Side-chain replacements in a minibinder for a glycerol uptake antiterminator

The target was the glycerol uptake operon antiterminator regulatory protein from Gammaproteobacteria.

Target sequence: MFLNNTIIPSVRKYRHFEQALACPSEYVLLSEANIGNLQSLIGKCHQSGKKVLIHLELLGGFKPDQSGISLLKNYYKVDGVISSNLSALRFAKKEGLLTIFRVLLIDSRSLDQSIDIVKHNPPDAIEILPAEYACQCLELISRNLKGFDVMFIAGGFVKRKYLVDKIFHAGFKGITTSEPGLW

Starting binder: GRRGEILFEDSPREAELARRLVALALDADADDDETEEVLDELYDASEDKGQFFYFAAILTEDMATRRFRRVFLRWLRENGFTAEYERVAND

This is the structural model for those sequences.
């Protein structure tokens, strides 16, 4: 998935789209797309040599059922999806999409449940939020997932360079950020 | 609690409300009034109001549906949280 530590631009404002296409990352995360503009945005990403990730919950006008996921893969040519919706991720995995499961660090119970979920249906990666707290939990999470081929990504309020350095030092292979200054 | 650095570890009530809020935030068909009610309940239960706004901002910025972002902005305005409103609206 990621050969080196990667900063994935999360495009939340269309005015930043061209900056995302110009950055080093192989991936672009489209966080504010809708079914009306998605095809054009993906086309531009692919023309620039970028693979496209989509937050399923943020895609306007979209239903993440089996037919919807098939359209993302086969009509829109999306490369991967990020979601907390397990059935959507199962559909996406069946279609050959890259799958990223999102984990928000609420408490130990929620974390334990998320670990169990991953063991039953391993995604390609886990994105852990907020990134500041994720650094402290990574050793525990990775130990519980020993033997699973799952990559760790951090996200959520990554706005400063020192946090980027801290995240990669902790062992994450990817970072999502909407802060263009960090791309 | 036991890990010390997880947002709601030491408060089972806040953790439960936070889980409810996340579920509503990720559901494009969720009820707006119920969403505002859970925002009220979590805010009121939160001893650390800064932590509440940090959690809600992470949720709206990085995870939540457009419906939730709209509801949260409305909730901020209705409750007079002007600085927080400007941060979320302009981000």
């Amino acid at each position: 998935m990621f050969l080196n530590n990667t900063i994935i631009p999360s495009v939340r404002k269309y005015r930043h789209f061209e900056q995302a296409l110009a950055c080093p990352s192989e991936y672009v995360l489209l966080s504010e797309a809708n079914i009306g503009n998605l095809q054009s945005l993906i086309g531009k990403c692919h023309q620039s040599g970028k693979k496209v990730l989509i937050h399923l919950e943020l895609l306007g006008g979209f239903k993440p059922d089996q037919s919807g996921i098939s359209l993302l893969k086969n009509y829109y040519k999306v490369d991967g999806v990020i979601s907390s919706n397990l059935s959507a991720l199962r559909f996406a995995k069946k279609e050959g999409l890259l799958t990223i499961f999102r984990v928000l660090l609420i408490d130990s119970r929620s974390l334990d449940q998320s670990i169990d979920i991953v063991k039953h249906n391993p995604p390609d990666a886990i994105e852990i939020l907020p990134a500041e707290y994720a650094c402290q939990c990574l050793e525990l999470i990775s130990r519980n997932l020993k033997g699973f081929d799952v990559m760790f990504i951090a996200g959520g309020f990554v706005k400063r360079k020192y946090l980027v350095d801290k995240i990669f030092h902790a062992g994450f292979k990817g970072i999502t950020t909407s802060e263009p200054g960090l791309w | 609690g036991r890990r010390g650095e997880i947002l709601f570890e030491d408060s089972p009530r806040e953790a439960e409300l936070a889980r409810r809020l996340v579920a509503l935030a990720l559901d494009a068909d969720a009820d707006d009034d119920e969403t505002e009610e859970v925002l009220d309940e979590l805010y009121d239960a939160s001893e650390d109001k800064g932590q509440f706004f940090y959690f809600a901002a992470i949720l709206t910025e990085d995870m939540a549906t457009r419906r939730f972002r709209r509801v949260f902005l409305r909730w901020l305005r209705e409750n007079g949280f002007t600085a927080e409103y400007e941060r979320v609206a302009n981000d």

All structures and effects on binding described here were computed, and none was tested experimentally.

1. The first mutant carried D62N and R66P, and the predicted verdict was an equivalent binder. In helix 3, N62 kept the contacts with target R102 and L129 and added a backbone hydrogen bond to target H55. In helix 4, proline gave up arginine's salt bridge to target E32 and its hydrogen bonds, at no apparent net cost. The starting design remained the running best.

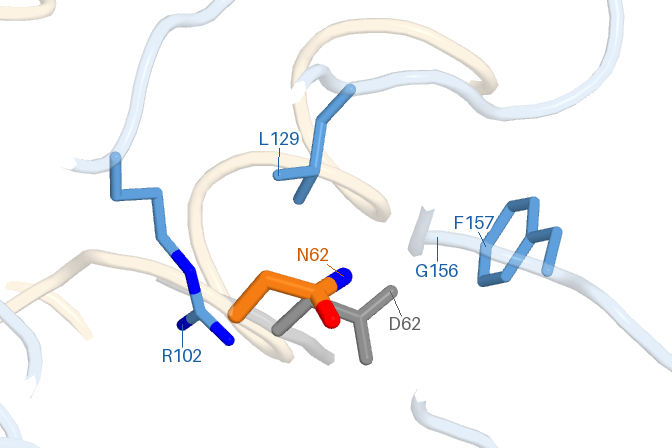
D62N near target R102, L129 and F157, with the old side chain gray, the new one orange and target residues blue. Here and below, any dashes link polar atoms that lie close in one sampled model; a bond that most other predictions lack is treated as absent in the text.

2. The I6L, L7P and M63F replacements enhanced predicted affinity. In the binder's N-terminal loop, L6 traded target I106 for S108, while P7 left target P130 for L105 and I106 and kept Y133. Proline may have stiffened the loop in a suitable shape. In helix 3, F63 still lay against target R102 and L104, losing L129 but adding a backbone hydrogen bond to R102. The credit could not be divided, and all three were carried forward.

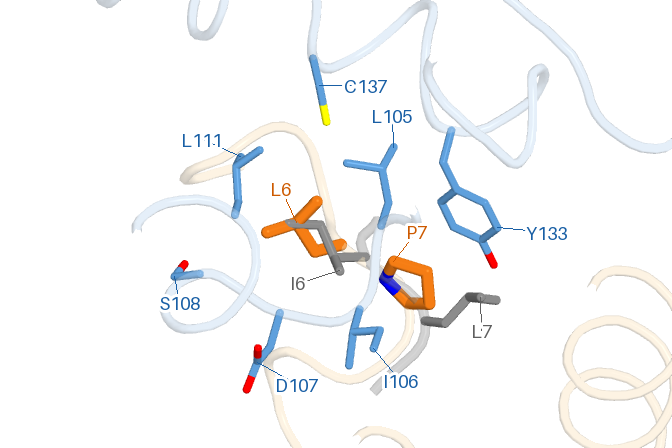
I6L and L7P beside target L105 to S108, Y133 and C137.

3. E5T with R66P yielded a modelled binder equivalent to the running best. Loop residue T5 settled against target Q136, which glutamate had only grazed. P66 rested on target L58 in place of arginine's salt bridge and hydrogen bonds, again suggesting that those were dispensable. Neither was kept.

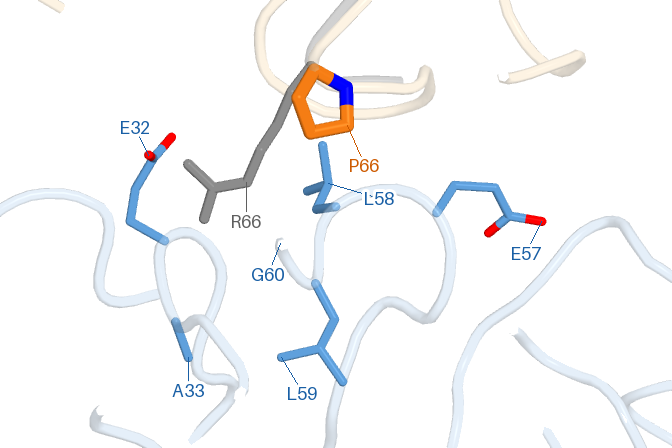
R66P with target E32, A33 and L58.

4. The L6N, R66S mutant was expected to bind less strongly and was dropped. Polar N6 lost leucine's contacts with target L105, S108 and C137, touching only I106 and D107, and S66 made no lasting contact. Since arginine had twice been removed without net harm, losing the hydrophobic side chain at position 6 seemed the likelier cause.

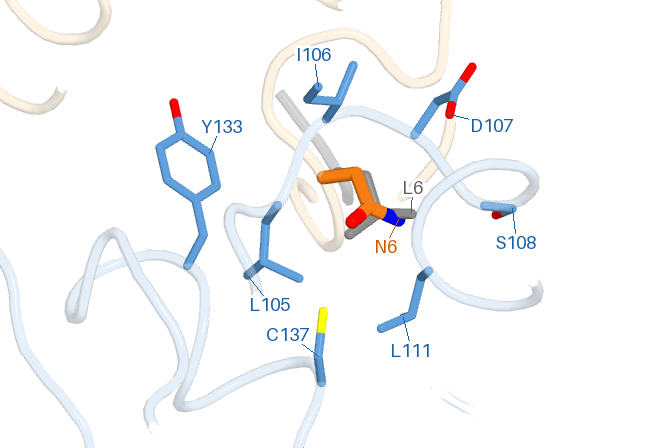
L6N among target L105 to S108 and C137.

5. L6I with P7Y was predicted to be detrimental relative to the running best. I6 kept leucine's partners and added target I106 and L111, but Y7 held only target Y133, releasing L105 and I106. The wider reach of I6 apparently did not make up for removing the proline, and both replacements were discarded.

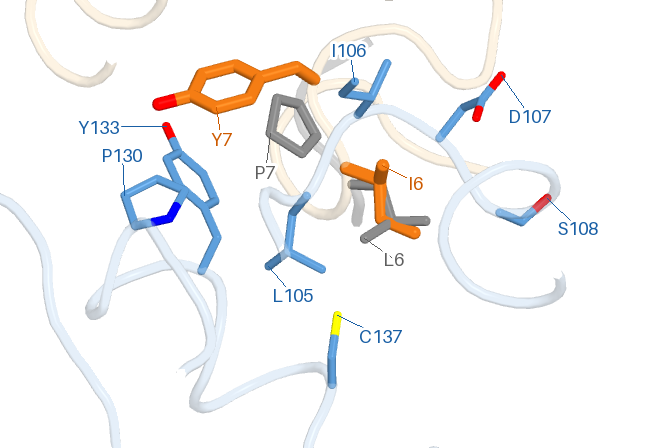
L6I and P7Y near target L105, I106, Y133 and C137.

6. For E5L with A18M, the computed verdict was an improved binder. L5 lay against target Q136, and both it and binder G4 formed backbone hydrogen bonds to that residue. In helix 1, the longer, nonpolar M18 reached target I106, which alanine had scarcely met. Either replacement or both could have helped, and the pair joined the running best.

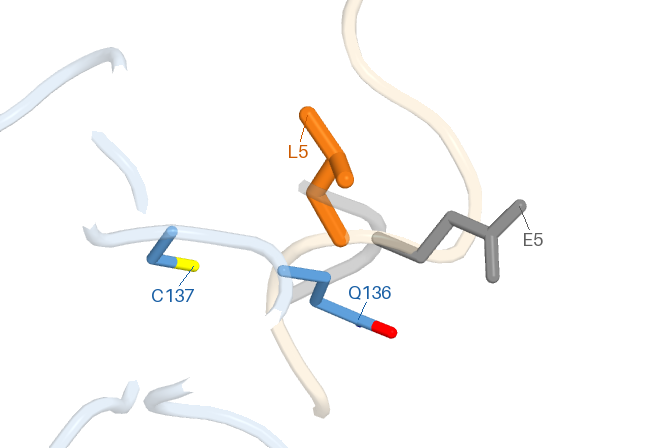
E5L beside target Q136 and C137.

7. The I58V and R87E replacements were neutral for predicted affinity. In helix 3, the smaller valine still met the hydrophobic target residues P130 and F157. Position 87, in helix 5, had no stable target contact with either charge. Neither replacement was adopted.

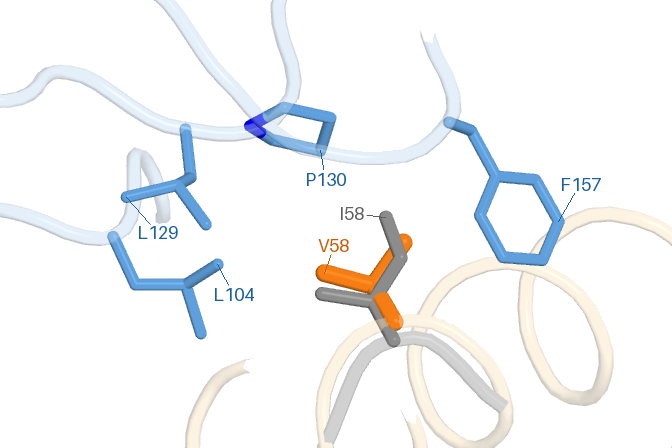
I58V with target L104, L129, P130 and F157.

8. I58V with D91S gave a binder computed to match the running best, which stayed in place. V58 again preserved the contacts with target P130 and F157. The binder's last residue only brushed target R12 and K13, whether aspartate or serine, so its charge seemed to matter little.

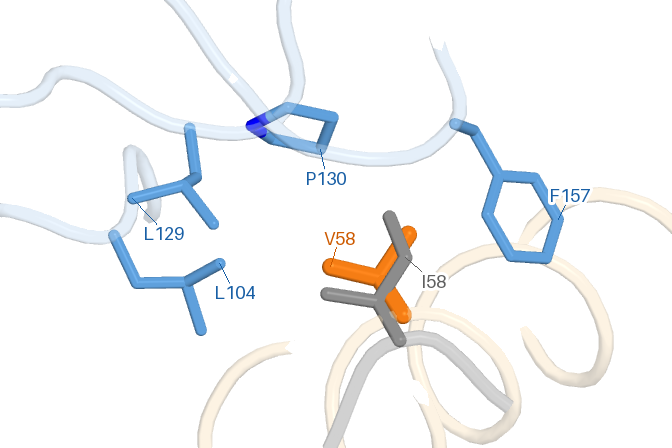
I58V and the nearby target residues L129, P130 and F157.

9. The A15G, R87E mutant was expected to bind about as strongly and was not retained. In helix 1, glycine largely gave up alanine's contact with target D107, while E87 again found no steady partner. The methyl group of A15 apparently contributed little.

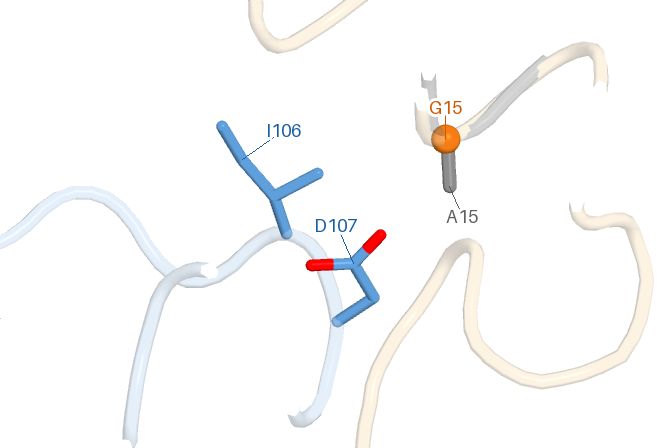
A15G next to target I106 and D107.

10. M18G with E61V was modelled as detrimental to binding and was set aside. G18 nearly lost touch with target I106. In helix 3, V61 kept its backbone hydrogen bond and contact with target R12 but no longer reached F157. Both shorter side chains thus withdrew from hydrophobic partners, and either loss could have mattered.

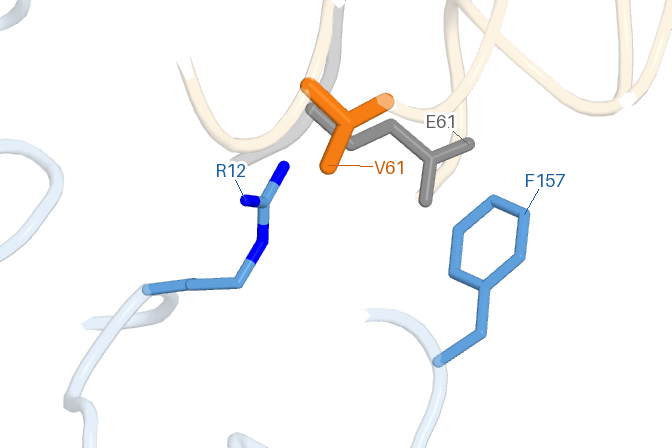
E61V with target R12 and F157.

11. For G4D with P7L, the predicted verdict was an impaired binder. The backbone hydrogen bonds from binder positions 4 and 5 to target Q136 disappeared, and L7 kept target Y133 but lost L105 and I106. Glycine and proline have unusual backbone preferences, so replacing them may have reshaped the loop. Both original residues stayed.

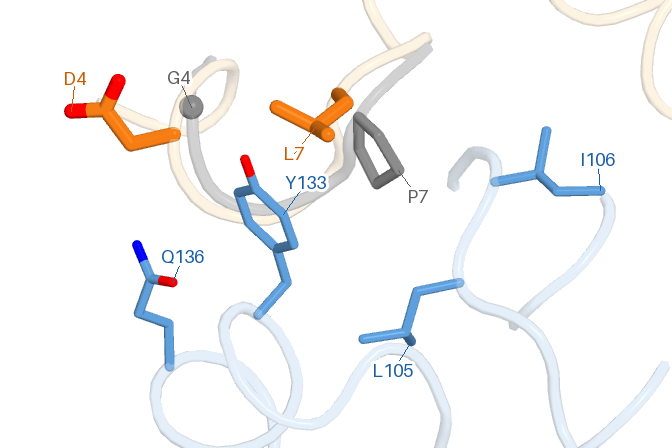
P7L and G4D near target L105, I106, Y133 and Q136.

12. The E9D, I58V and R87E replacements reduced predicted affinity and were dropped. The last two had been neutral together in mutant 7, which pointed to E9D. D9 still hydrogen-bonded to target S108 and also touched D107, but binder G4, L6 and P7 lost their respective contacts with target Q136, S108 and L105. The shorter acid may have pulled the loop out of position to reach its partner.

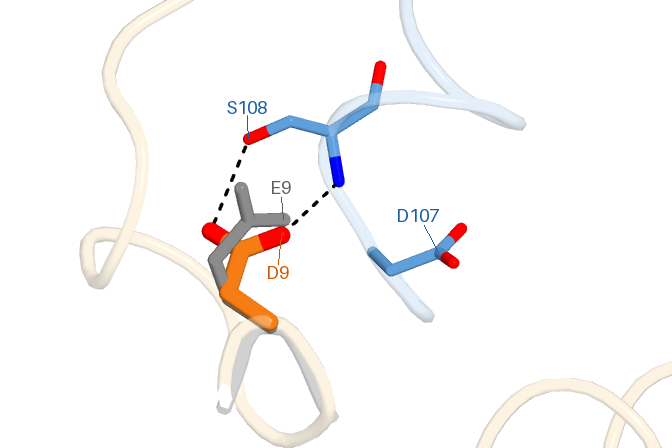
E9D beside target D107 and S108.

13. M18R with R19E yielded a far looser binder in the prediction and was rejected. R18 still touched target I106 and took over the salt bridge that binder R19 had made with target D107. E19 left target I106 and S110 to pair with R109 and hydrogen-bond to Q113. Those charges looked complementary, but binder E9 lost its whole hold on target S108, and binder D10 came close to the like-charged target D107. Disruption of the loop plausibly outweighed the new pairs.

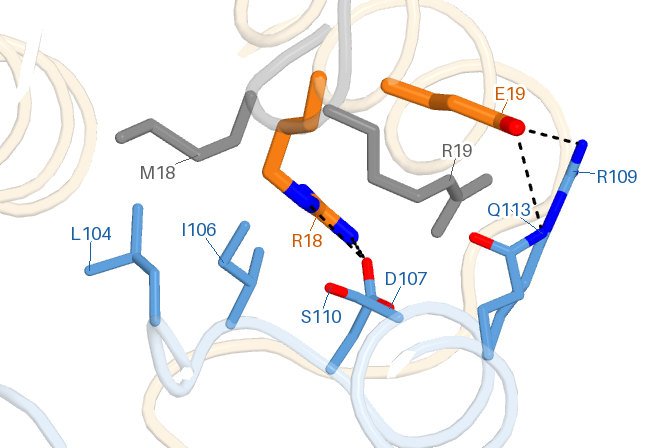
R19E and M18R with target I106, D107, R109 and Q113.

14. The L5I, P7L, E61T mutant was expected to bind less strongly, leaving the running best unchanged. I5 gained target C137 but lost its backbone hydrogen bond to Q136, and L7 again held only target Y133. T61 still touched target R12 but lost both the hydrogen bond to it and the F157 contact. No cause was isolated, although the result matched the earlier removals of P7.

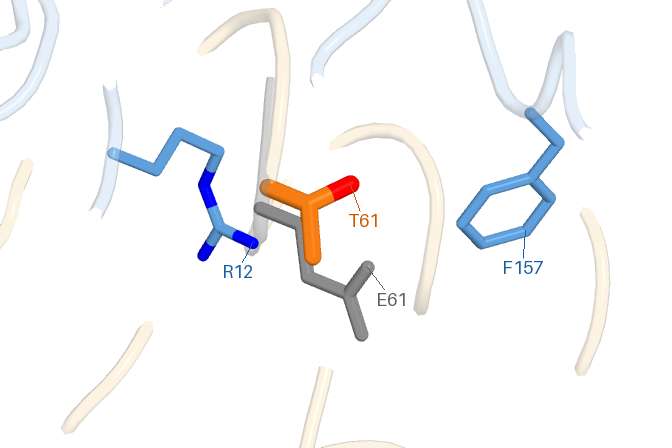
E61T near target R12 and F157.

15. P7Y, E9H and R66Y together were predicted to be highly detrimental and were discarded. Y7 only skimmed proline's former partners, and H9 lost the hydrogen bonds to target S108 without finding a stable alternative. Y66 gave up arginine's hydrogen bonds to the backbone of target A33 and L58. Releasing two loop anchors at once could explain the size of the drop.

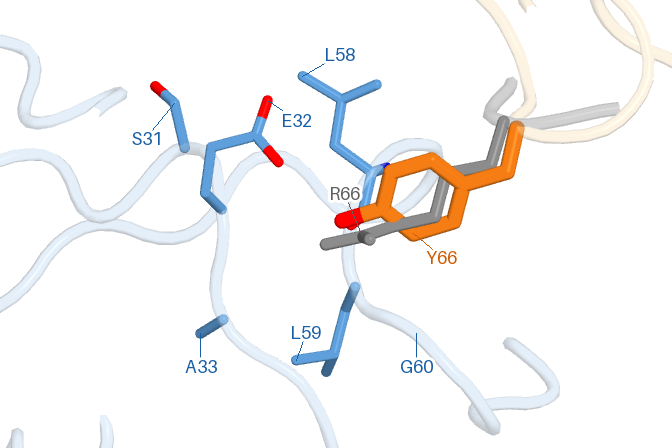
R66Y among target S31, E32, A33 and L58.

16. For L5Y, F8Y and I58L, the computed verdict was an equivalent binder, and none was kept. Y5 lay against target Q136 and C137, Y8 preserved the contact and backbone pairing with target I106, and L58 added target G156 to P130 and F157. Binder positions 4 and 5 lost their hydrogen bonds to target Q136, suggesting that these were dispensable or offset by the new contacts.

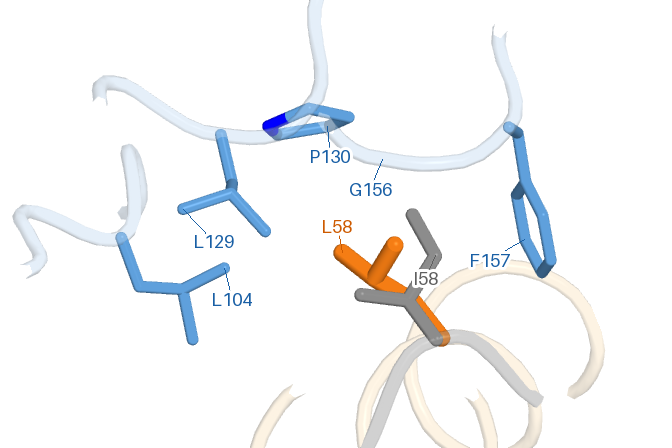
I58L with target P130, G156 and F157.

The overall best was mutant 6, which carried E5L, I6L, L7P, A18M and M63F. It was predicted to bind far better than the start, with a confidently modelled interface.

Final sequence: GRRGLLPFEDSPREAELMRRLVALALDADADDDETEEVLDELYDASEDKGQFFYFAAILTEDFATRRFRRVFLRWLRENGFTAEYERVAND

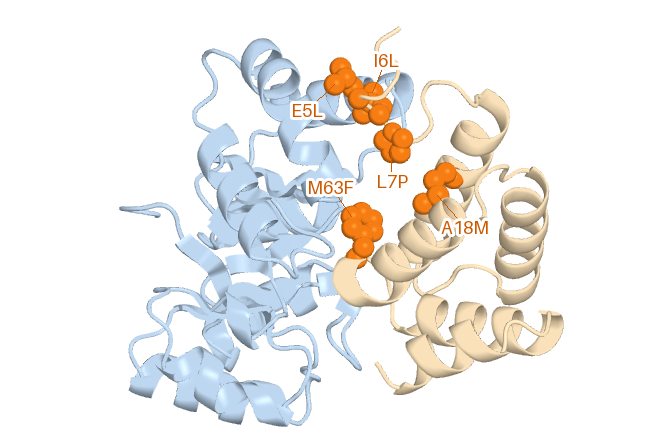
The final complex, with the target pale blue, the binder pale orange and side chains that differ from the start as orange spheres.

The predictions favored a binder loop fitted along target L105 to S108, Y133 and C137. That meant a hydrophobic leucine at binder position 6, proline at 7, an aromatic residue at 8 pairing its backbone with target I106, and glutamate at 9 reaching target S108. They also favored L5 and M18 as a pair, against target Q136 and I106, with binder R19 bridging to target D107. In helix 3, valine, isoleucine or leucine at 58 covered target P130 and F157, while the best design kept E61 against target R12 and F157 and placed F63 on target R102, L104 and L129.

Binder positions 15, 87 and 91 tolerated the replacements tried, and 66 accepted proline. The predictions argued against shortening E9 and against combinations that removed P7, made position 6 polar, trimmed M18 and E61, or rearranged the charges at 18 and 19.